Side-chain swaps in a nanobody against nucleoid-associated protein A2Y70_08835

A glycine, flanked by two more in a short loop, marked this site on the bacterial nucleoid-associated protein A2Y70_08835. With no side chains, the loop offered a binder only backbone, while the strands and helices around it carried a mix of acidic, polar and hydrophobic groups.

The target sequence: MKNVMDLQKMMKAAKEMQDRLQQELAALRVEGSSGGGMVSLVLDGHKALQSIRIEPEVADKNEVEMLQDLIVAAFNDAAAKVDEALAQKLGGLGGGLKIPGLF

The starting nanobody: DVQLVESGGGLVQAGGSLRLSCAASGFTFGDDKMYWGRQAPGKGREWVSDITNSSGITYYASSVKGRFTISRDNAKNTLYLQMNNLKPEDTALYYCVKEVKDEEGRYKSVWGQGTQVTVSS

Co-folded model of the target and the binder:
């Protein structure tokens, strides 16, 4: 009986921690860029695109392929930074706890 | 102050190769993402390639992918662009570029003087 209550309390604490981390991921903002700032964009911790800025110089109908390449590069830059930021946040957890949906 | 000095340009026939270098100073080179850009006469600036600092991940414009290779030597504070199978449309002034943020947090670029690459048909 005492062991069952301790398990339930631990599972509730784990759920609250997971909810907190998911909220932190959704609130995280990471900026990526390409071409020296020709394209810049912001991802959240789930790598969802929040905003994009495209310099007018590269928004040319004859330069669409370059713009596409710049967007891909900027997104992948930001995504790598999200992974790095997440690794830093989890570095204090010791690595023995696996949190579903965070990785 | 950030200083970027490109070299290695020249005249080459189509199908040929050149290796560009960029000597960097005034910042911690290994901490920064670096770029090659180019500008042909009468055209706007064109992005060529990025290389990241920590993982060395590279990105290329589709027009140069498979022909150009960006690399860096952090011990020498030098950025490289190996250009193979050059085409006349690659003729341009090639720039080493560093990204900085202004006081308002906006990205802007610091460009070197450039090195001329001319590809004859």
């Amino acid at each position: 009986m005492k062991n069952v209550m301790d398990l339930q309390k631990m599972m509730k604490a784990a759920k609250e921690m997971q909810d907190r981390l998911q909220q932190e991921l959704a609130a995280l903002r990471v900026e990526g860029s390409s071409g020296g700032g020709m394209v810049s964009l912001v991802l959240d911790g789930h790598k969802a695109l929040q905003s994009i800025r495209i310099e007018p110089e590269v928004a040319d109908k004859n330069e669409v392929e370059m713009l596409q390449d710049l967007i891909v590069a900027a997104f992948n830059d930001a995504a790598a930074k999200v992974d790095e930021a997440l690794a830093q946040k989890l570095g204090g957890l010791g690595g023995g706890l696996k949190i579903p949906g965070l990785f | 102050d950030v200083q970027l000095v490109e070299s290695g340009g020249g005249l080459v026939q189509a199908g040929g190769s050149l290796r560009l270098s960029c000597a960097a100073s005034g910042f911690t080179f290994g901490d920064d993402k670096m770029y090659w850009g180019r500008q042909a006469p009468g055209k706007g600036r064109e992005w060529v390639s990025d290389i990241t600092n920590s993982s060395g991940i590279t990105y290329y414009a589709s027009s140069v992918k498979g022909r150009f290779t960006i690399s860096r030597d952090n011990a020498k504070n030098t950025l490289y662009l190996q250009m193979n199978n050059l085409k006349p449309e690659d003729t341009a002034l090639y720039y080493c570029v560093k990204e900085v943020k202004d006081e308002e947090g906006r990205y802007k670029s610091v460009w070197g003087q450039g090195t001329q690459v001319t590809v004859s048909s």

Residues are numbered sequentially along each chain, rather than by an antibody scheme. Every structure and effect described here is a computed prediction, plausible but untested by experiment.

The first step swapped N to P at position 53, in the binder's CDR2, and was predicted to strengthen binding. Neither residue held a contact with the target, but binder D50 gained a hydrogen bond to the backbone of target G35. Proline restricts the backbone and may have settled CDR2 into a useful shape. This variant became the best design so far.

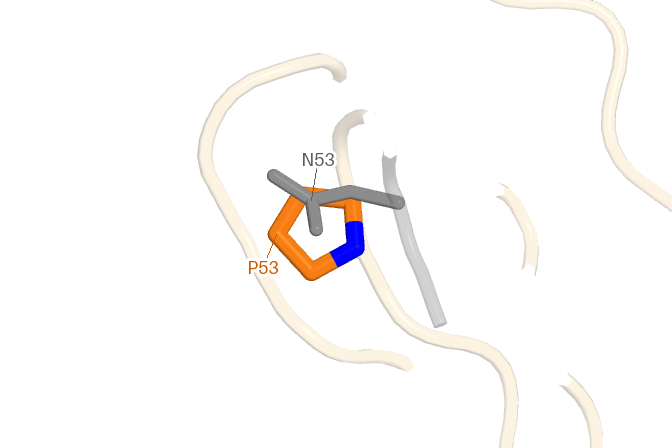
N to P at binder position 53, with the old side chain gray and the new one orange; target residues, blue in the close-ups, are too distant to appear here. Throughout, dashed lines are the polar contacts of just the one model drawn; the description keeps to bonds found in a majority of the models.

Swapping S to A at position 55, also in CDR2, was predicted to weaken binding. The serine had only grazed target E84, and alanine made no lasting contact. So faint a contact hardly explained the result, and the serine stayed.

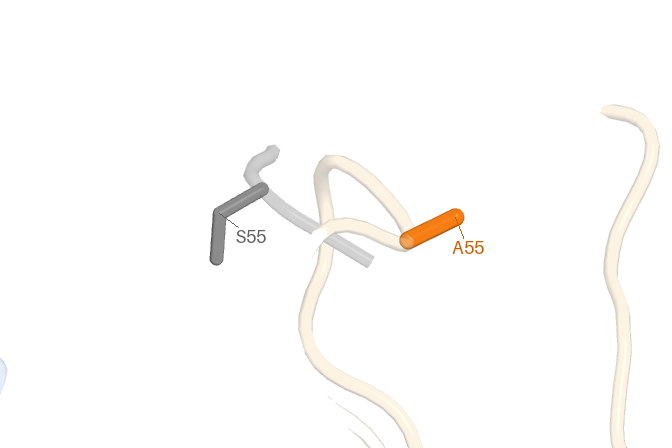
S to A at binder position 55, with the old binder laid onto the new pose and no target residue near enough to draw.

In CDR3, R to Y at position 106 weakened predicted binding and was dropped. The arginine had no regular partner, whereas the tyrosine lay against target R53. The contacts left the loss unexplained, a reminder that an added contact need not be a gain.

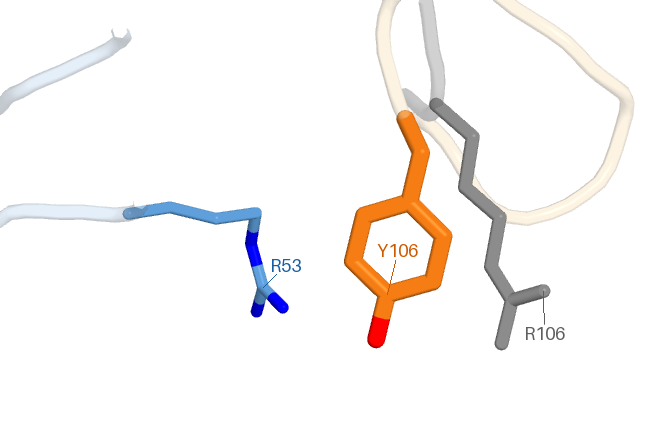
R to Y at binder position 106, beside target R53.

A swap of Y to N at position 35, in CDR1, left predicted binding about the same. The tyrosine had covered target G35 and G36 and hydrogen-bonded to the G35 backbone. Asparagine bonded to the G36 backbone instead, which perhaps made up for the missing ring. The best design so far kept its tyrosine.

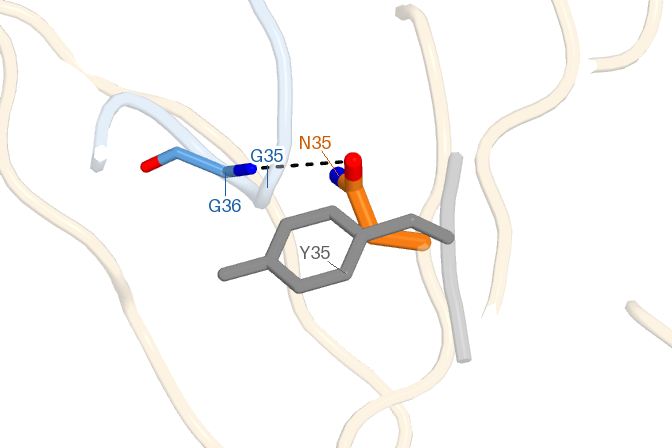
Y to N at binder position 35, with target G35 and G36.

The next step paired Y to H at position 35 with K to H at position 101, in CDR3, and was predicted to weaken binding. Binder H35 rested on target G36 and bonded to its backbone. Histidine, shorter than lysine and mostly neutral, did not keep the salt bridge from position 101 to target E31, and binder R106 came close to the like-charged target R53. The lost bridge was a plausible cause, though neither swap was tested alone. Both were set aside.

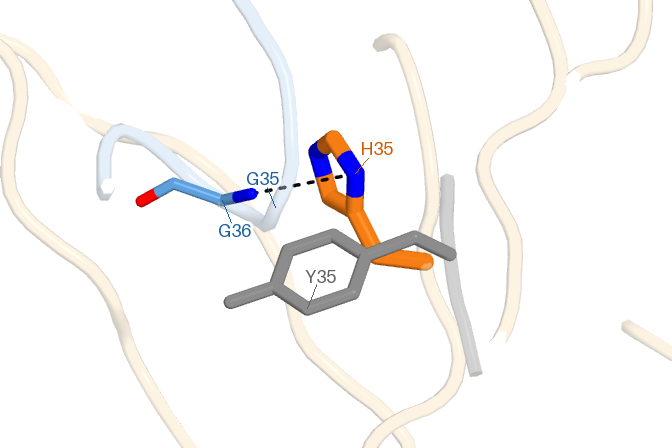
Y to H at binder position 35, with target G35 and G36.

With Y to K at position 59, in CDR2, binding was predicted to weaken sharply. The tyrosine had lain along a target helix at A73, N76 and D77, hydrogen-bonding to the backbone of the latter two. The lysine variant could not be placed reliably on the target and was discarded. A flexible, charged chain was probably a poor substitute for a flat ring tipped with a hydroxyl.

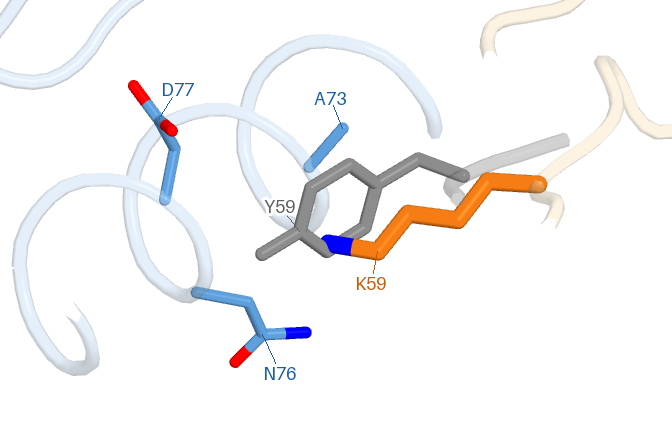
Y to K at binder position 59, with target A73, N76 and D77.

Changing Y to W at position 107, in CDR3, was predicted to weaken binding. The tyrosine had hydrogen-bonded to target E31 and nestled against E31, S33, G37 and S40. Tryptophan kept all of this except the contact with S40, so its larger ring may have fitted the strand surface less well. The swap was not kept.

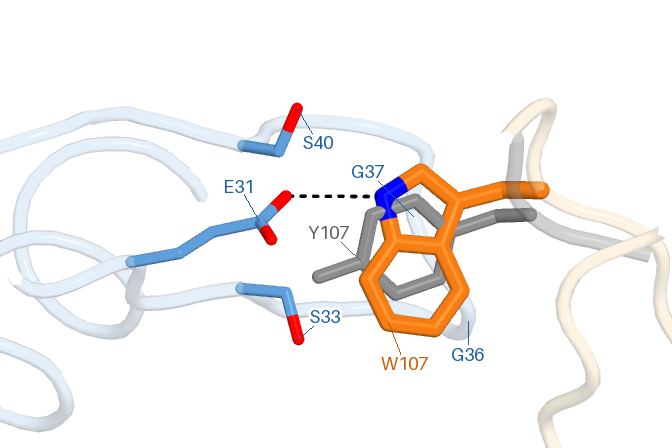
Y to W at binder position 107, among target E31, S33, G36, G37 and S40.

Y to R at position 107 also weakened binding in the model. Arginine formed a salt bridge with target E31 but gave up the ring's other packing, and binder K33 lost a hydrogen bond to target S33. The charge pair apparently did not repay those losses, and the tyrosine remained.

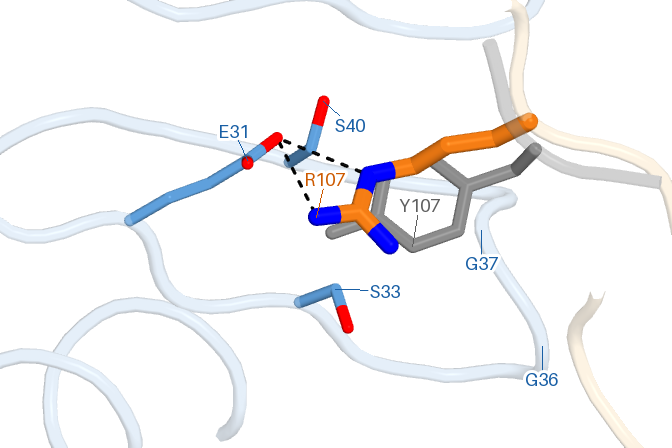
Y to R at binder position 107, among target E31, S33, G36, G37 and S40.

Elsewhere in CDR3, E to H at position 99 was predicted to weaken binding greatly. The glutamate had hydrogen-bonded to target S33 and leaned on G36, while the histidine variant yielded no trustworthy complex. A rigid ring may have been unable to match the carboxylate's reach beside the loop. Glutamate was retained.

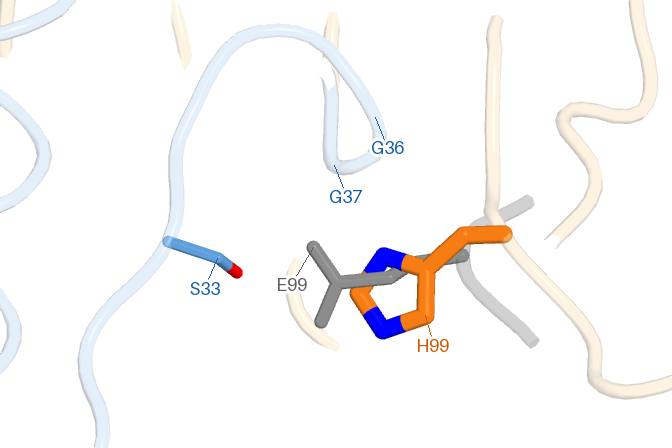
E to H at binder position 99, with target S33, G36 and G37.

For Y to A at position 107, the prediction was weaker binding. Alanine merely brushed target S33, G36, G37 and R53, with no hydrogen bond to E31, and was not adopted. Larger, charged and smaller replacements had now all fallen short, suggesting that this surface suited tyrosine's particular shape.

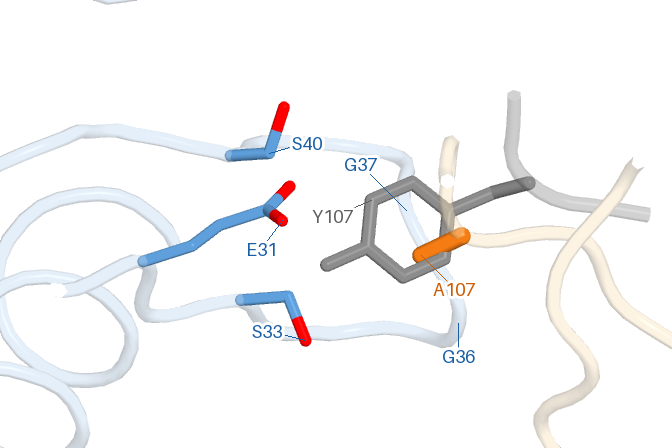
Y to A at binder position 107, among target E31, S33, G36, G37 and S40.

Two CDR1 swaps, F to I at position 29 and D to A at position 32, were together predicted to strengthen binding. Neither position engaged the target steadily before or after, and binder S109 even lost its hydrogen bond to the backbone of target G36. The contacts therefore gave no explanation, though a change in loop shape or less negative charge near an acidic site might have helped. Both swaps entered the best design so far, their separate effects unknown.

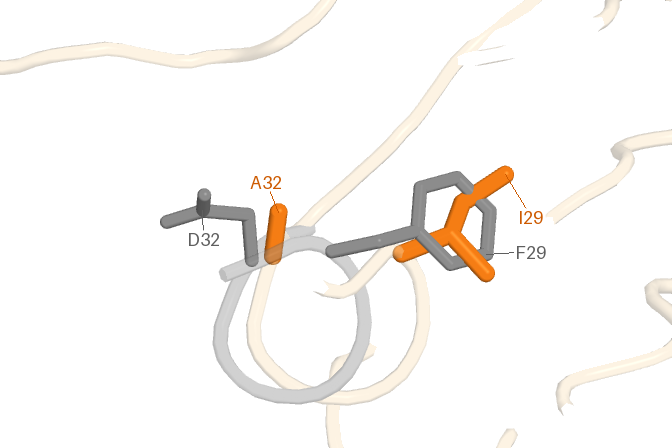
F to I at binder position 29 and D to A at position 32, with no target residue near enough to draw.

Combining K to H at position 33, in CDR1, with D to V at position 50, in CDR2, was predicted to weaken binding severely. The lysine had hydrogen-bonded to the side chain and backbone of target S33 and formed a salt bridge with D77, while the aspartate had bonded to the backbone of target G35. The nanobody now sat differently, with its H33 against target M66 and its V50 against target M38. The lost polar contacts had probably helped fix its orientation, and the pair was rejected.

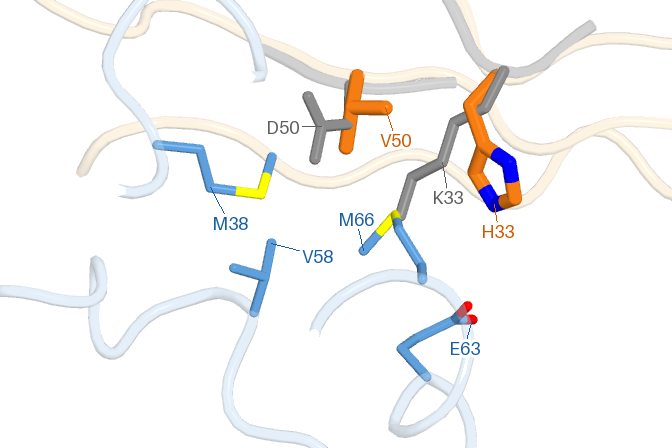
K to H at binder position 33 and D to V at position 50, with the old binder laid onto the new pose near target M38, V58, E63 and M66.

Y to H at position 59 came together with S to Y at position 109, in CDR3, and predicted binding weakened steeply. No dependable binding arrangement emerged, so neither swap was kept. Histidine may have covered the target helix less well than tyrosine, or a bulky ring may have crowded target G36, which the serine had only skimmed.

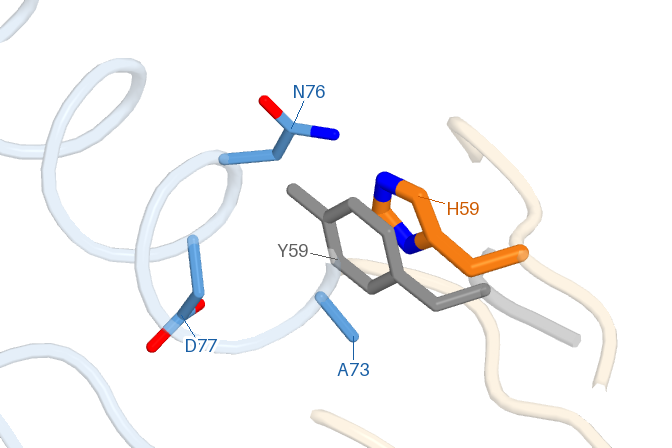
Y to H at binder position 59, with target A73, N76 and D77.

A step joining K to Q at position 33 and E to Y at position 99 was likewise predicted to weaken binding by a wide margin. Both original residues had hydrogen-bonded to target S33, and neutral glutamine could not replace the salt bridge to target D77. The model found no convincing placement, leaving the share of each swap unclear. The best design so far was unchanged.

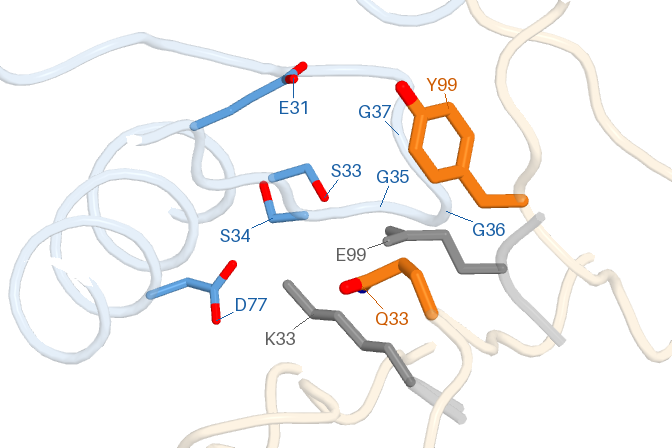
K to Q at binder position 33 and E to Y at position 99, with target E31, S33 through G37, and D77.

Within CDR3, Y to S at position 107 plus S to L at position 109 made predicted binding much weaker. The pair removed the ring that had spanned target E31, S33, G36, G37 and S40, and put a hydrophobic side chain where serine had bordered the glycine loop. Either change could have contributed, but the complex was too uncertain to interpret, and neither went forward.

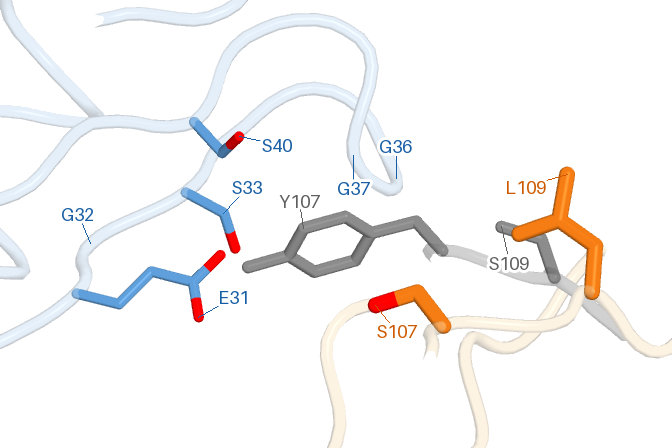
Y to S at binder position 107 and S to L at position 109, with target E31, G32, S33, G36, G37 and S40.

Swapping Y to E at position 35 along with D to S at position 50 was predicted to weaken binding. The glutamate bonded to the backbone of target G35 and G36, and binder S109 regained its bond to G36, but the new serine lost the aspartate's hold on G35. Binder E99 and Y107 also slipped off target G36, Y107 lost its bond to target E31, and binder R106 approached target R53. These scattered costs seemed to outweigh the new hydrogen bonds, and the pair was dropped.

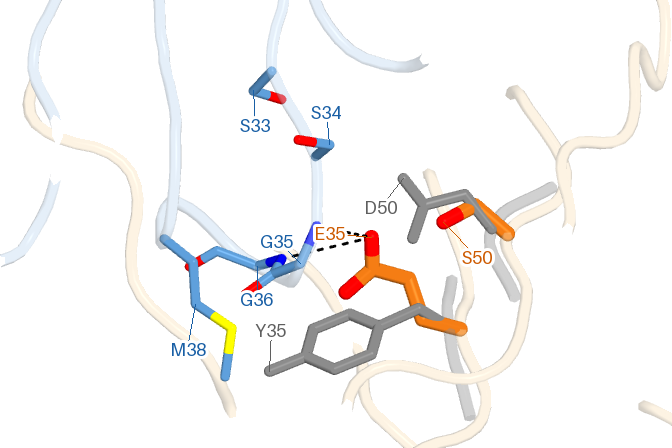
Y to E at binder position 35 and D to S at position 50, with target S33 through G36 and M38.

On its own, S to N at position 109 was predicted to strengthen binding. Where serine had scarcely reached target G36, asparagine hydrogen-bonded to its backbone, although binder Y107 no longer rested on target S33. The slightly longer polar side chain probably bridged the gap more easily. This became the best design so far.

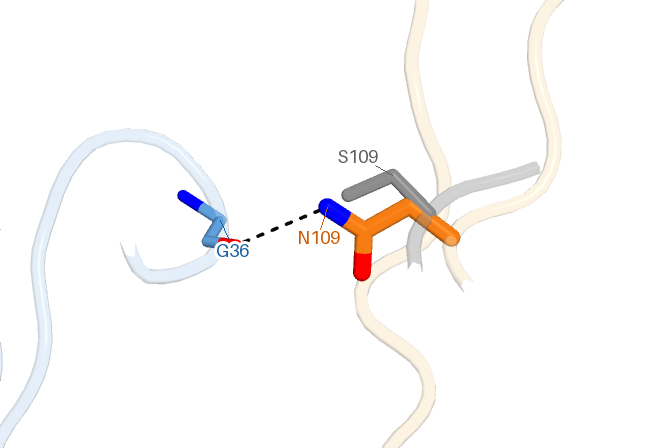
S to N at binder position 109, beside target G36.

Exchanging I to L at position 57, in CDR2, made little difference to predicted binding. Both side chains only grazed target A80, consistent with similar residues trading places at the rim of an interface. The isoleucine stayed.

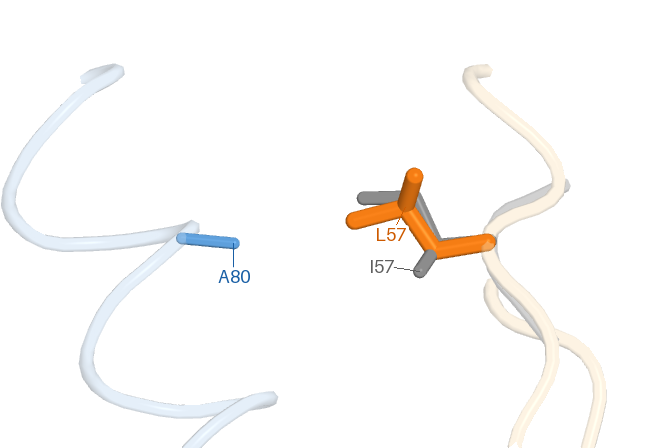
I to L at binder position 57, beside target A80.

The best design overall carried F to I at position 29, D to A at position 32, N to P at position 53 and S to N at position 109. It was predicted to bind far more strongly than the starting nanobody, and its interface was modelled with confidence.

Its sequence: DVQLVESGGGLVQAGGSLRLSCAASGFTIGDAKMYWGRQAPGKGREWVSDITPSSGITYYASSVKGRFTISRDNAKNTLYLQMNNLKPEDTALYYCVKEVKDEEGRYKNVWGQGTQVTVSS

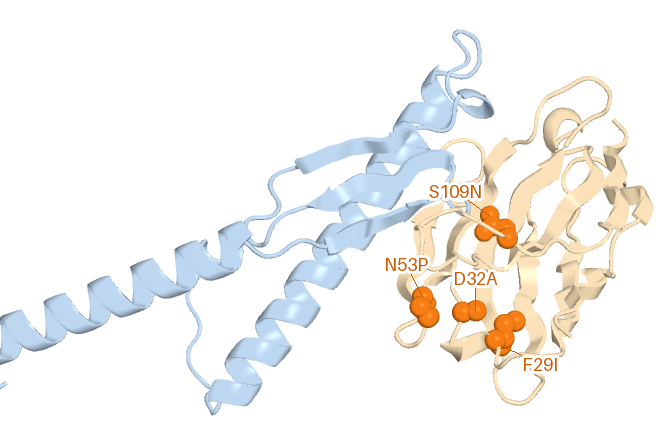
The whole final complex, with the target pale blue, the binder pale orange and the side chains that differ from the start shown as orange spheres.

The predictions favored a binder that met the target's glycine loop with hydrogen bonds to its backbone, from binder Y35 and D50 to target G35 and from binder N109 to target G36. Around the loop they favored charged side chains with enough reach: binder K33 for target S33 and D77, binder E99 for target S33, and binder K101 for target E31. Tyrosine was preferred at position 59, against the helix, and at position 107, which ended up against target G36 and G37. Position 35 also tolerated asparagine.

The binder's framework contributed contacts that no swap tested, with W47 on target G35, D69, L70 and A73, E46 on target M66, and S62 bonded to target D69. Away from direct contact, the predictions favored binder P53 and the pairing of I29 with A32, and preferred keeping S55 and R106. They argued most strongly against lysine at position 59 and histidine at position 99, and against every replacement tried for Y107. Replacing binder K33, D50 or K101, or putting a bulky residue at position 109, also looked worth avoiding, though that evidence came only from paired swaps.